# Fitting a nanobody to the helical face of an IDEAL domain protein

The surface this nanobody covers is mostly helical. One stretch of the target, an IDEAL domain-containing protein, presents hydrophobic side chains interspersed with charged ones, and a second helical stretch adds aromatic rings and a lysine alongside.

Target sequence: MAGSTYENELFEKLKMIRQGYRAPRQVLQSLYARMMLEYSVYEFTKARFERLIDKALDDKDEDAFHTLTSQYNDWIVKYQSGNTISEHGYELECNFEAVKPPISS

Starting nanobody: QVQLQESGGGLVQAGGSLRLSCTTSGFTVNEAALSWFRQAPGEEREFVGAIRPGTGITYYADSVKGRFTISRDNAKNTFYLQMNSLKTEDTAVYYCAALLIPYDTWELTEYWGQGTQVTVSS

The two are predicted to dock like this:
């Protein structure tokens, strides 16, 4: 799941920008790098929340569990409706959660 | 506090090699994406290469691919840019930038170093 599906989606978005704006190759490389780096930080952070929540359950730490799940829910909402990446005047919408990518619209 | 400081810049002859360092503090090296950028006078800032958090997979701009290598040393909280087969076109101020989500804000945040000059002479 992580890596290939989201990388393909991001790559297809780059192709649309290139076709629509005829952006220089250097700008496209920067955009691709930025998208992949933001995705990587997102995935790292998500995995960390999940590990901390699992730890709280294993330890039966009710206060930590409620705090962490509340923080996780507030944090993940930023990504469920998509996020916008901007570079050199170009904007690209991404959805790092696989639930509802806006590919067909 | 998050801090990034580049070092290792200088004057080098074309065909030569140079190693830049990005010394960091205020975060765990493994949790950040780190990028190298460069900017020549009168030009836009250009992406050089990057390294992912965790896995450490690297990416490079076509102009430097095969000549430049990014690495990190977790024990020293340092990222490196090894530059080989240098060309006069590589002359620029080189910057490192880190992208991470700090625990205290949970907001994706970007931090920049001050830059280090690299000059490649013929």
């Amino acid at each position: 799941m992580a890596g290939s599906t989201y990388e393909n989606e991001l790559f297809e978005k780059l192709k649309m920008i290139r076709q629509g704006y005829r952006a220089p190759r250097q700008v496209l490389q920067s955009l691709y790098a930025r998208m992949m780096l933001e995705y990587s930080v997102y995935e790292f952070t998500k995995a960390r929340f999940e590990r901390l929540i699992d730890k709280a359950l294993d330890d039966k730490d009710e206060d930590a569990f409620h705090t962490l799940t509340s923080q996780y829910n507030d944090w993940i909402v930023k990504y469920q409706s998509g996020n916008t990446i901007s570079e050199h005047g170009y904007e690209l919408e991404c959805n790092f959660e696989a639930v509802k990518p806006p590919i067909s619209s | 506090q998050v801090q990034l400081q580049e070092s290792g810049g200088g004057l080098v002859q074309a065909g030569g090699s140079l190693r830049l360092s990005c010394t960091t503090s205020g975060f765990t090296v493994n949790e950040a994406a780190l990028s190298w950028f460069r900017q020549a006078p009168g030009e836009e800032r250009e992406f050089v290469g990057a390294i992912r958090p965790g896995t450490g997979i690297t990416y490079y701009a076509d102009s430097v691919k095969g000549r430049f290598t990014i690495s990190r040393d977790n024990a020293k909280n340092t990222f490196y840019l090894q530059m080989n087969s240098l060309k006069t076109e590589d002359t620029a101020v080189y910057y490192c930038a880190a992208l991470l989500i700090p625990y205290d804000t949970w907001e994706l945040t970007e931090y920049w170093g001050q830059g280090t000059q690299v000059t490649v002479s013929s």

Every structure and binding verdict here comes from computation, with no experiment behind it. Residues are numbered sequentially along each chain, not by an antibody scheme. Each mutant is built on the best design so far, the incumbent, and compared with it. A substitution is carried forward only where I say so.

## CDR1 and CDR2 against the target helix

R52H replaces the binder's Arg52 in CDR2, which forms a salt bridge with target Glu7 and both hydrogen-bonds to and rests against target Ser40. For the binder carrying R52H, the predicted association is disfavored relative to the incumbent. Histidine still touches Ser40 but makes neither polar interaction, and small gains elsewhere do not compensate. Its short, rigid ring may suit this spot less than a flexible polar chain.

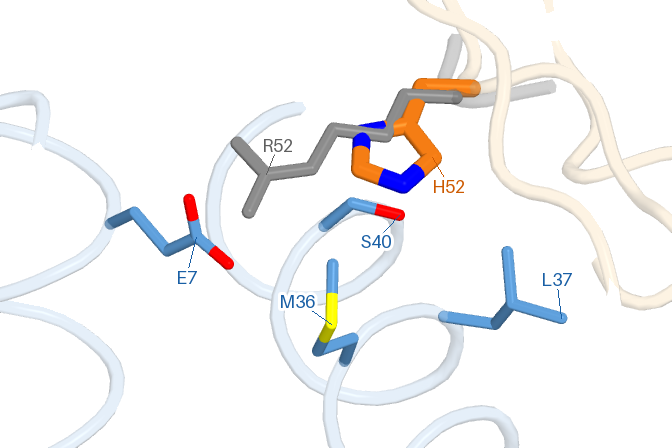
R52H near target Glu7, Met36, Leu37 and Ser40, with the old side chain gray, the new one orange and target residues blue. The close-ups each come from a single predicted structure, whose polar contacts are dashed; a bond that most other predictions lack is treated as absent in the text.

A33P puts proline in CDR1, where the binder's Ala33 sits against target Leu37. Honestly, this mutant looks like a large step backward in the prediction. No reliable bound arrangement emerges, so there are no new contacts to read. The proline ring could crowd the site or distort the backbone.

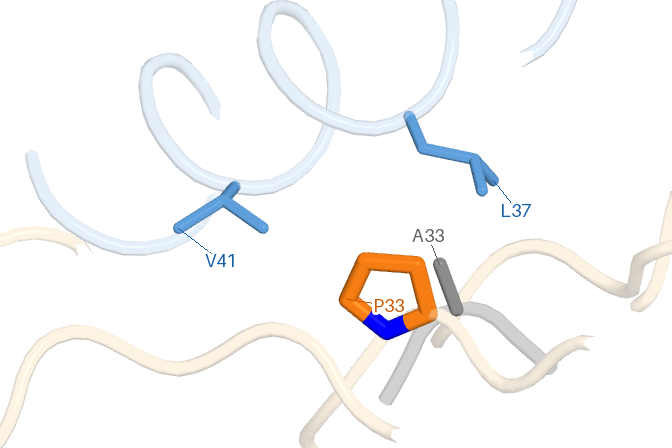
A33P beside target Leu37 and Val41.

## CDR3 and the neighboring loops

E107D shortens the binder's Glu107, a CDR3 residue that pairs with target Lys78. The model suggests that this leaves affinity about where it was. Aspartate keeps the salt bridge, while binder Thr105 gains a backbone hydrogen bond with Lys78 and binder Leu99 reaches target Val41. Side-chain length seems to matter little here.

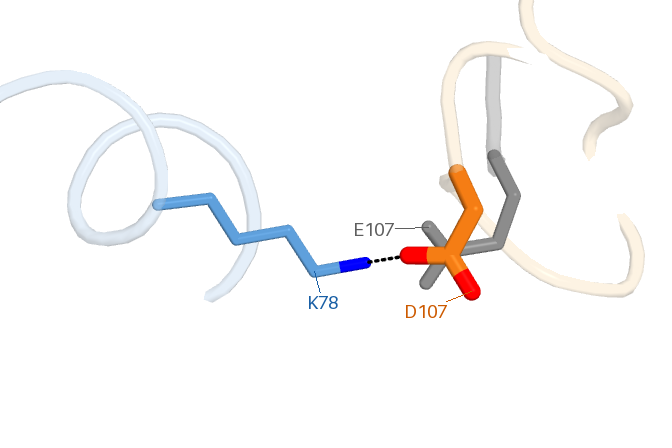
E107D with target Lys78.

W106V removes the indole of binder Trp106, a residue that lies against target Thr45, Phe49 and Trp75 and has a backbone hydrogen bond with Lys78. The call on predicted affinity is a decline from the incumbent. The valine mutant cannot be placed with confidence. A small branched side chain probably cannot span the patch that the indole covers.

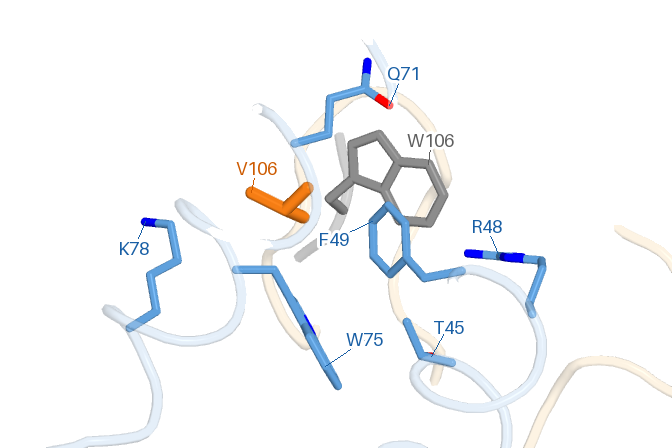
W106V among target Thr45, Phe49, Trp75 and Lys78.

Over in CDR2, P53F changes a proline that nestles against target Ser40, Val41 and Phe44. P53F is likely a setback for predicted binding. Phenylalanine keeps Phe44 and makes a backbone hydrogen bond with Ser40, but loses the packing against Ser40 and Val41. The compact proline may fit the helix surface better, or hold the loop in a useful shape.

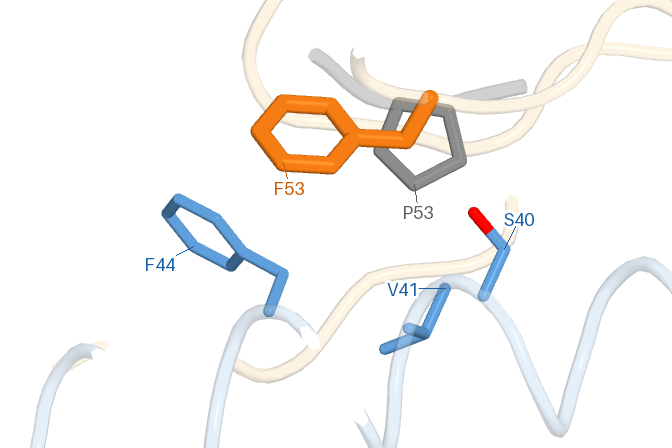
P53F facing target Ser40, Val41 and Phe44.

E110D trims a methylene from binder Glu110, the salt-bridge partner of target Arg34. E110D is a predicted gain for binding and is carried forward. Aspartate preserves the bridge, binder Leu99 now also leans on Arg34, and binder Tyr59 meets target Leu37. A shorter acid plausibly draws the surfaces closer, with less flexibility to give up on binding.

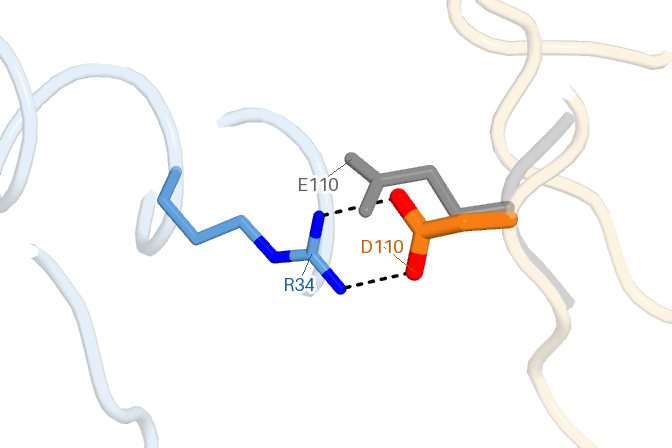
E110D with target Arg34.

D110Y then exchanges that aspartate, paired with target Arg34, for an aromatic ring. With D110Y, the modelled association is less favorable than the incumbent's. Tyrosine only grazes target Arg34 and Glu38, and binder Leu99 loses Arg34. Binder Leu108 picks up target Tyr79, but that apparently does not repay the lost charge pair.

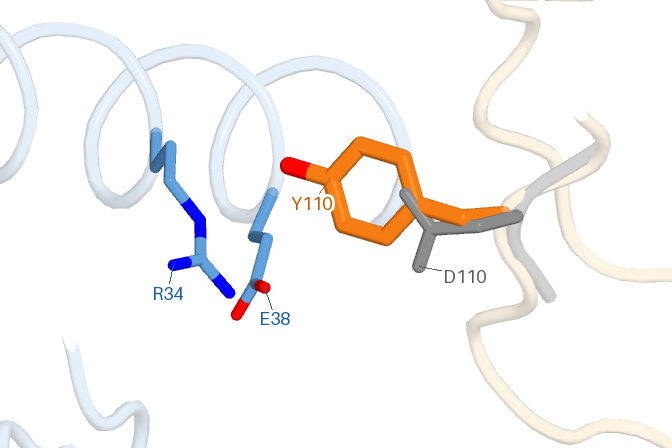
D110Y near target Arg34 and Glu38.

W106E puts an acid in place of the binder tryptophan that covers target Thr45, Phe49 and Trp75. Frankly, the computed result looks like a step backward. Glu106 abandons that patch and forms a salt bridge with target Lys78, while binder Glu107 loses its own. The lysine merely changes partners, so the missing nonpolar packing is the likely cost.

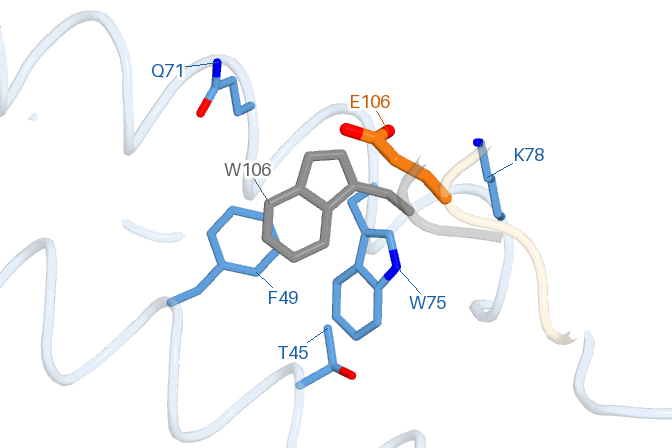
W106E with target Thr45, Phe49, Trp75 and Lys78.

E107Q neutralizes binder Glu107, the incumbent's partner for target Lys78, while keeping its size. The model puts affinity roughly where it was. Glutamine hardly contacts the lysine, so this salt bridge appears dispensable. That is common when a charge pair competes with water for its interactions.

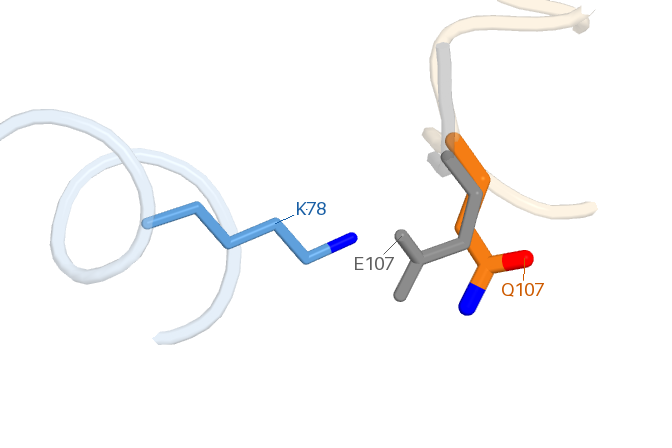
E107Q beside target Lys78.

## Along the helix from Arg34 to Arg48

A33L enlarges the binder alanine that touches target Leu37. The verdict on predicted affinity is a steep decline from the incumbent. The model finds no dependable pose for the complex. Leucine is chemically suited to a hydrophobic surface, so I suspect there is simply too little room for it.

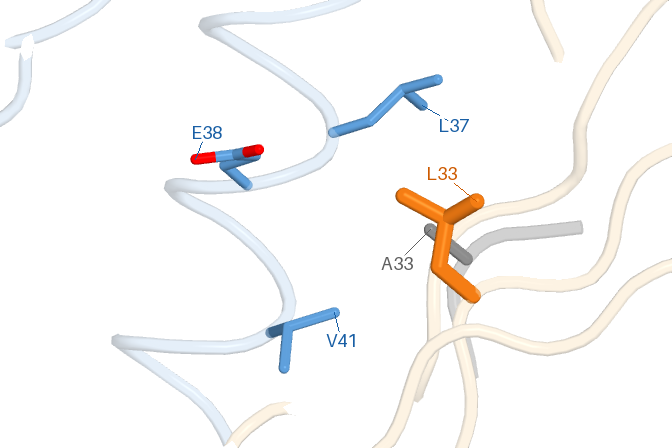
A33L near target Leu37, Glu38 and Val41.

Y103R replaces the CDR3 tyrosine that lies along target Arg48 and hydrogen-bonds to it. Y103R is likely an improvement, going by the prediction, and joins E110D in the incumbent. Arg103 still rests against Arg48, but the hydrogen bond is gone and two positive charges are now close together. Arginines can stack, yet these contacts do not really explain the gain.

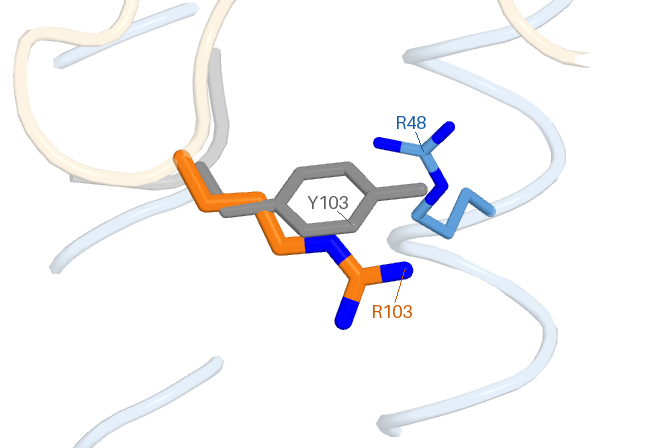
Y103R with target Arg48.

L99F alters a central CDR3 residue, Leu99, which contacts target Arg34, Leu37, Glu38 and Val41. L99F is a computed loss for binding. Phenylalanine retains only Arg34 and Leu37. In the binder's framework, Ser35 and Phe37 reach target Leu37, but Arg45 comes near the like-charged target Arg34 and Asp62 loses its hold on target Gln29. Such scattered changes suggest that the ring shifts how the whole nanobody sits.

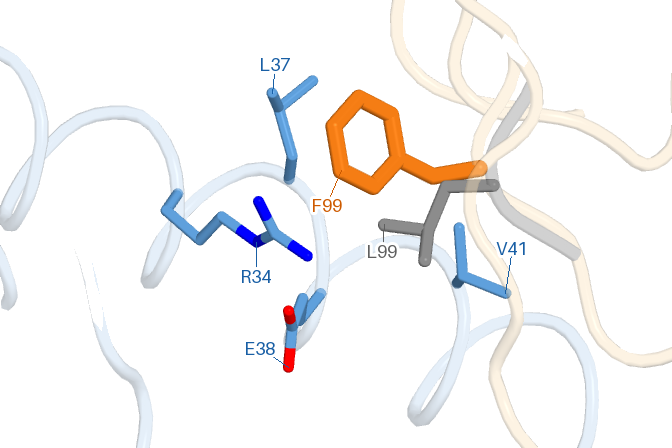
L99F among target Arg34, Leu37, Glu38 and Val41.

I101P swaps out binder Ile101, which fits against target Val41, Thr45 and Trp75. For this binder, the predicted association is on par with the incumbent. Proline keeps only Thr45, and its neighbors rearrange: Leu108, for example, trades target Glu38 for Tyr79. New contacts or a stiffer loop may offset the lost packing.

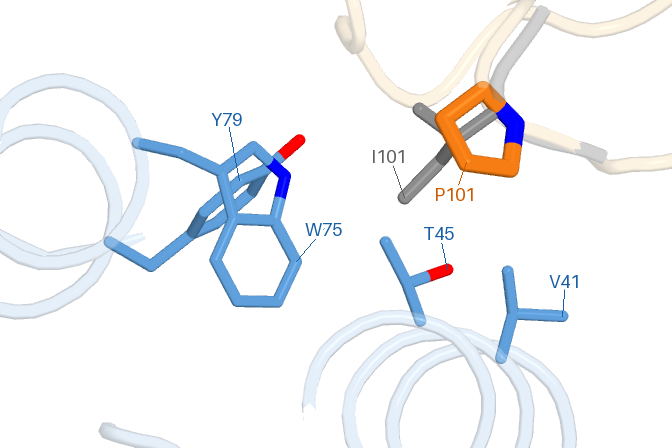
I101P with target Val41, Thr45, Trp75 and Tyr79.

D110N turns the binder aspartate that bridges to target Arg34 into a neutral amide. Honestly, the modelled mutant looks like a step backward. Asparagine makes no stable contact with the target, and binder Leu99 again loses Arg34. Because the shape is nearly unchanged, this points to the negative charge more cleanly than the tyrosine mutant does.

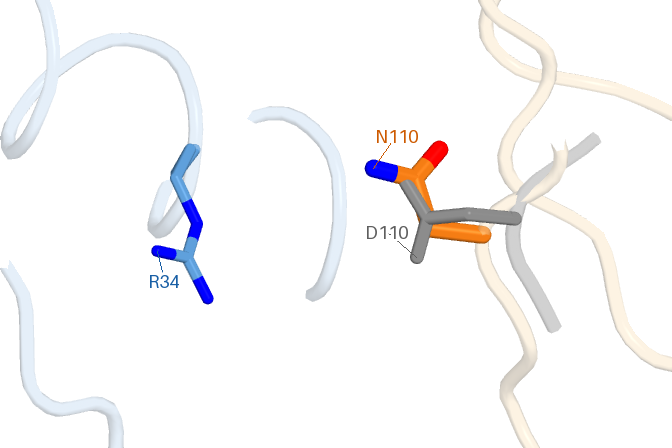
D110N beside target Arg34.

R52Q revisits binder Arg52, which in the present incumbent only rests against target Ser40, without the earlier bridge to Glu7. The model suggests that affinity stays about the same. Glutamine preserves the Ser40 contact, though binder Trp106 loses its backbone hydrogen bond with target Lys78. A flexible neutral chain seems sufficient, but the background differs from that of the histidine mutant, so compare them cautiously.

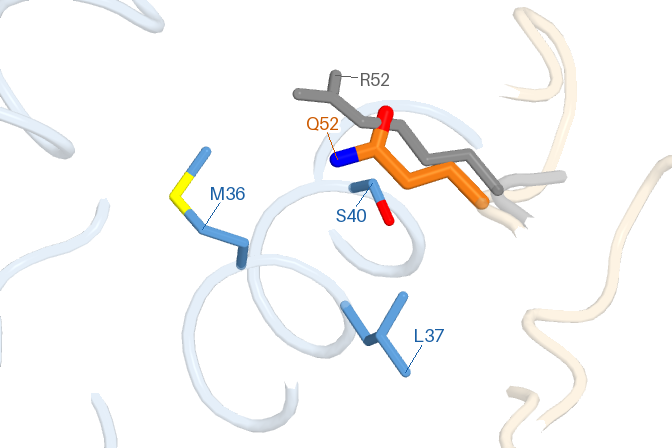
R52Q near target Met36, Leu37 and Ser40.

A33V adds two methyl groups to binder Ala33, still seated against target Leu37. Expected affinity shows a sharp decline from the incumbent. Valine touches both Leu37 and Val41 of the target, so the contacts alone do not account for the drop. Taken with proline and leucine, the result suggests a close approach where extra bulk pushes the surfaces out of register.

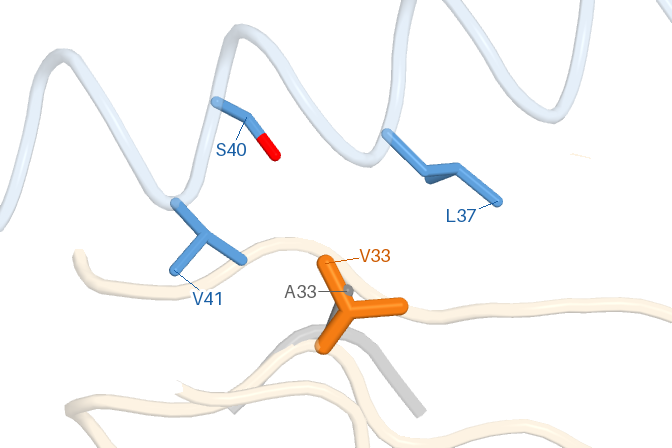
A33V facing target Leu37, Ser40 and Val41.

## The aromatic patch around Trp75 and Tyr79

W106Y puts a smaller aromatic at binder Trp106, which now contacts target Thr45 and Phe49 and has its backbone hydrogen bond with Lys78. W106Y is likely a wash for predicted binding. Tyrosine settles against target Phe49 and Trp75, while binder Glu31 loses a salt bridge with target Arg48. A broad ring appears to supply what valine and glutamate cannot.

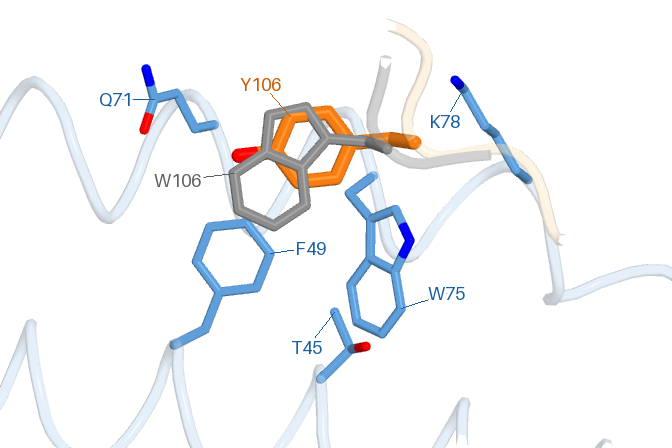
W106Y among target Thr45, Phe49, Trp75 and Lys78.

I101Y brings a phenol ring to the spot where binder Ile101 meets target Val41, Thr45 and Trp75. I101Y is a gain for modelled binding and enters the incumbent. Tyrosine keeps those partners and adds target Tyr79. Binder Trp106 now touches and hydrogen-bonds to target Gln71, and binder Leu108 gains a backbone hydrogen bond with Tyr79. Some packing goes, including binder Arg103 against target Arg48, but fuller engagement of the second helical stretch probably outweighs it.

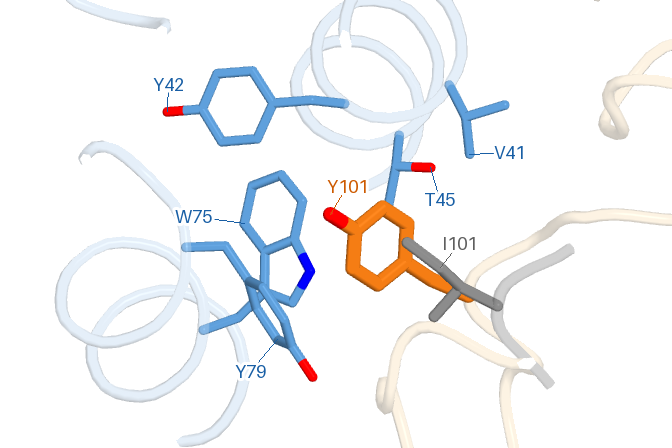
I101Y with target Val41, Thr45, Trp75 and Tyr79.

L108Y enlarges binder Leu108, which lies against target Glu38 and Tyr79 and makes that backbone hydrogen bond. For the binder carrying L108Y, association is predicted to be disfavored relative to the incumbent. Tyrosine keeps these interactions and adds target Val41, but binder Leu99 loses target Arg34 and Glu38. The ring may win its extra contact by displacing a useful neighbor.

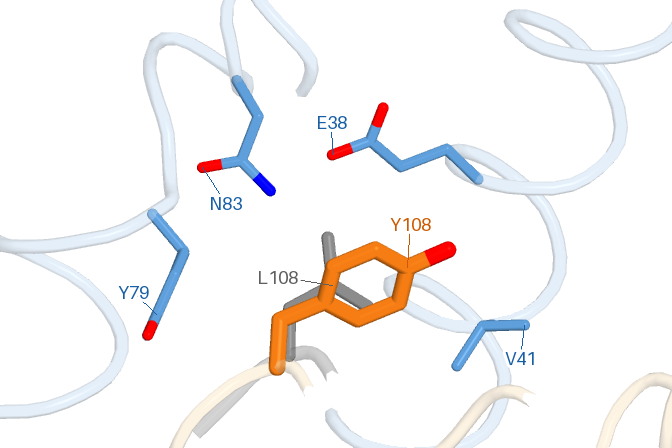
L108Y near target Glu38, Val41, Tyr79 and Asn83.

## The interface as a whole

The best design overall is I101Y+Y103R+E110D. It is predicted to bind far better than the starting nanobody, and its interface is modelled with confidence.

Final sequence: QVQLQESGGGLVQAGGSLRLSCTTSGFTVNEAALSWFRQAPGEEREFVGAIRPGTGITYYADSVKGRFTISRDNAKNTFYLQMNSLKTEDTAVYYCAALLYPRDTWELTDYWGQGTQVTVSS

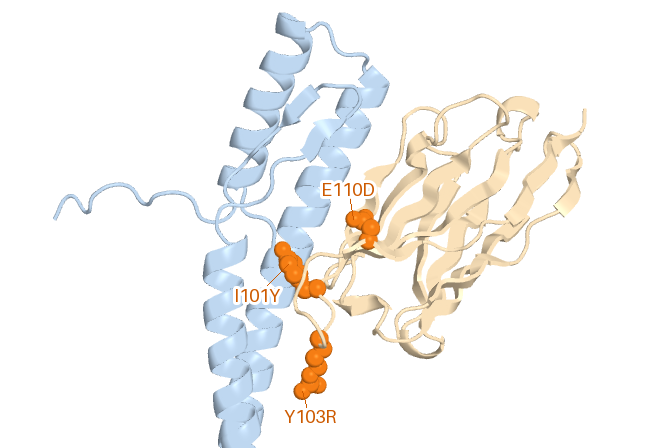
The final complex, with the target pale blue, the binder pale orange and the side chains of I101Y+Y103R+E110D as orange spheres.

The predictions favor compact nonpolar side chains over the target's Leu37, Val41 and Phe44. On the binder, that means keeping Pro53, Leu99 and above all Ala33, where every replacement tried is heavily penalized. Framework Asp62 holds target Arg25 and Gln29 at one end of the site, although no mutant tests it directly.

Aromatic rings are favored toward the target's own aromatic patch: tyrosine at binder position 101, reaching Trp75 and Tyr79, and tryptophan or tyrosine at 106, against Phe49. The charge that matters most clearly is an acid at binder position 110, preferably aspartate, opposite target Arg34. Binder positions 52 and 107 both tolerate glutamine, and arginine is preferred to tyrosine at 103 for reasons the contacts leave open.

The predictions argue against enlarging binder position 33, putting aromatic rings at 53, 99 or 108, using histidine at 52, removing the ring at 106 and neutralizing 110. On this target, added bulk is favored where it reaches new surface while leaving the central helix closely covered.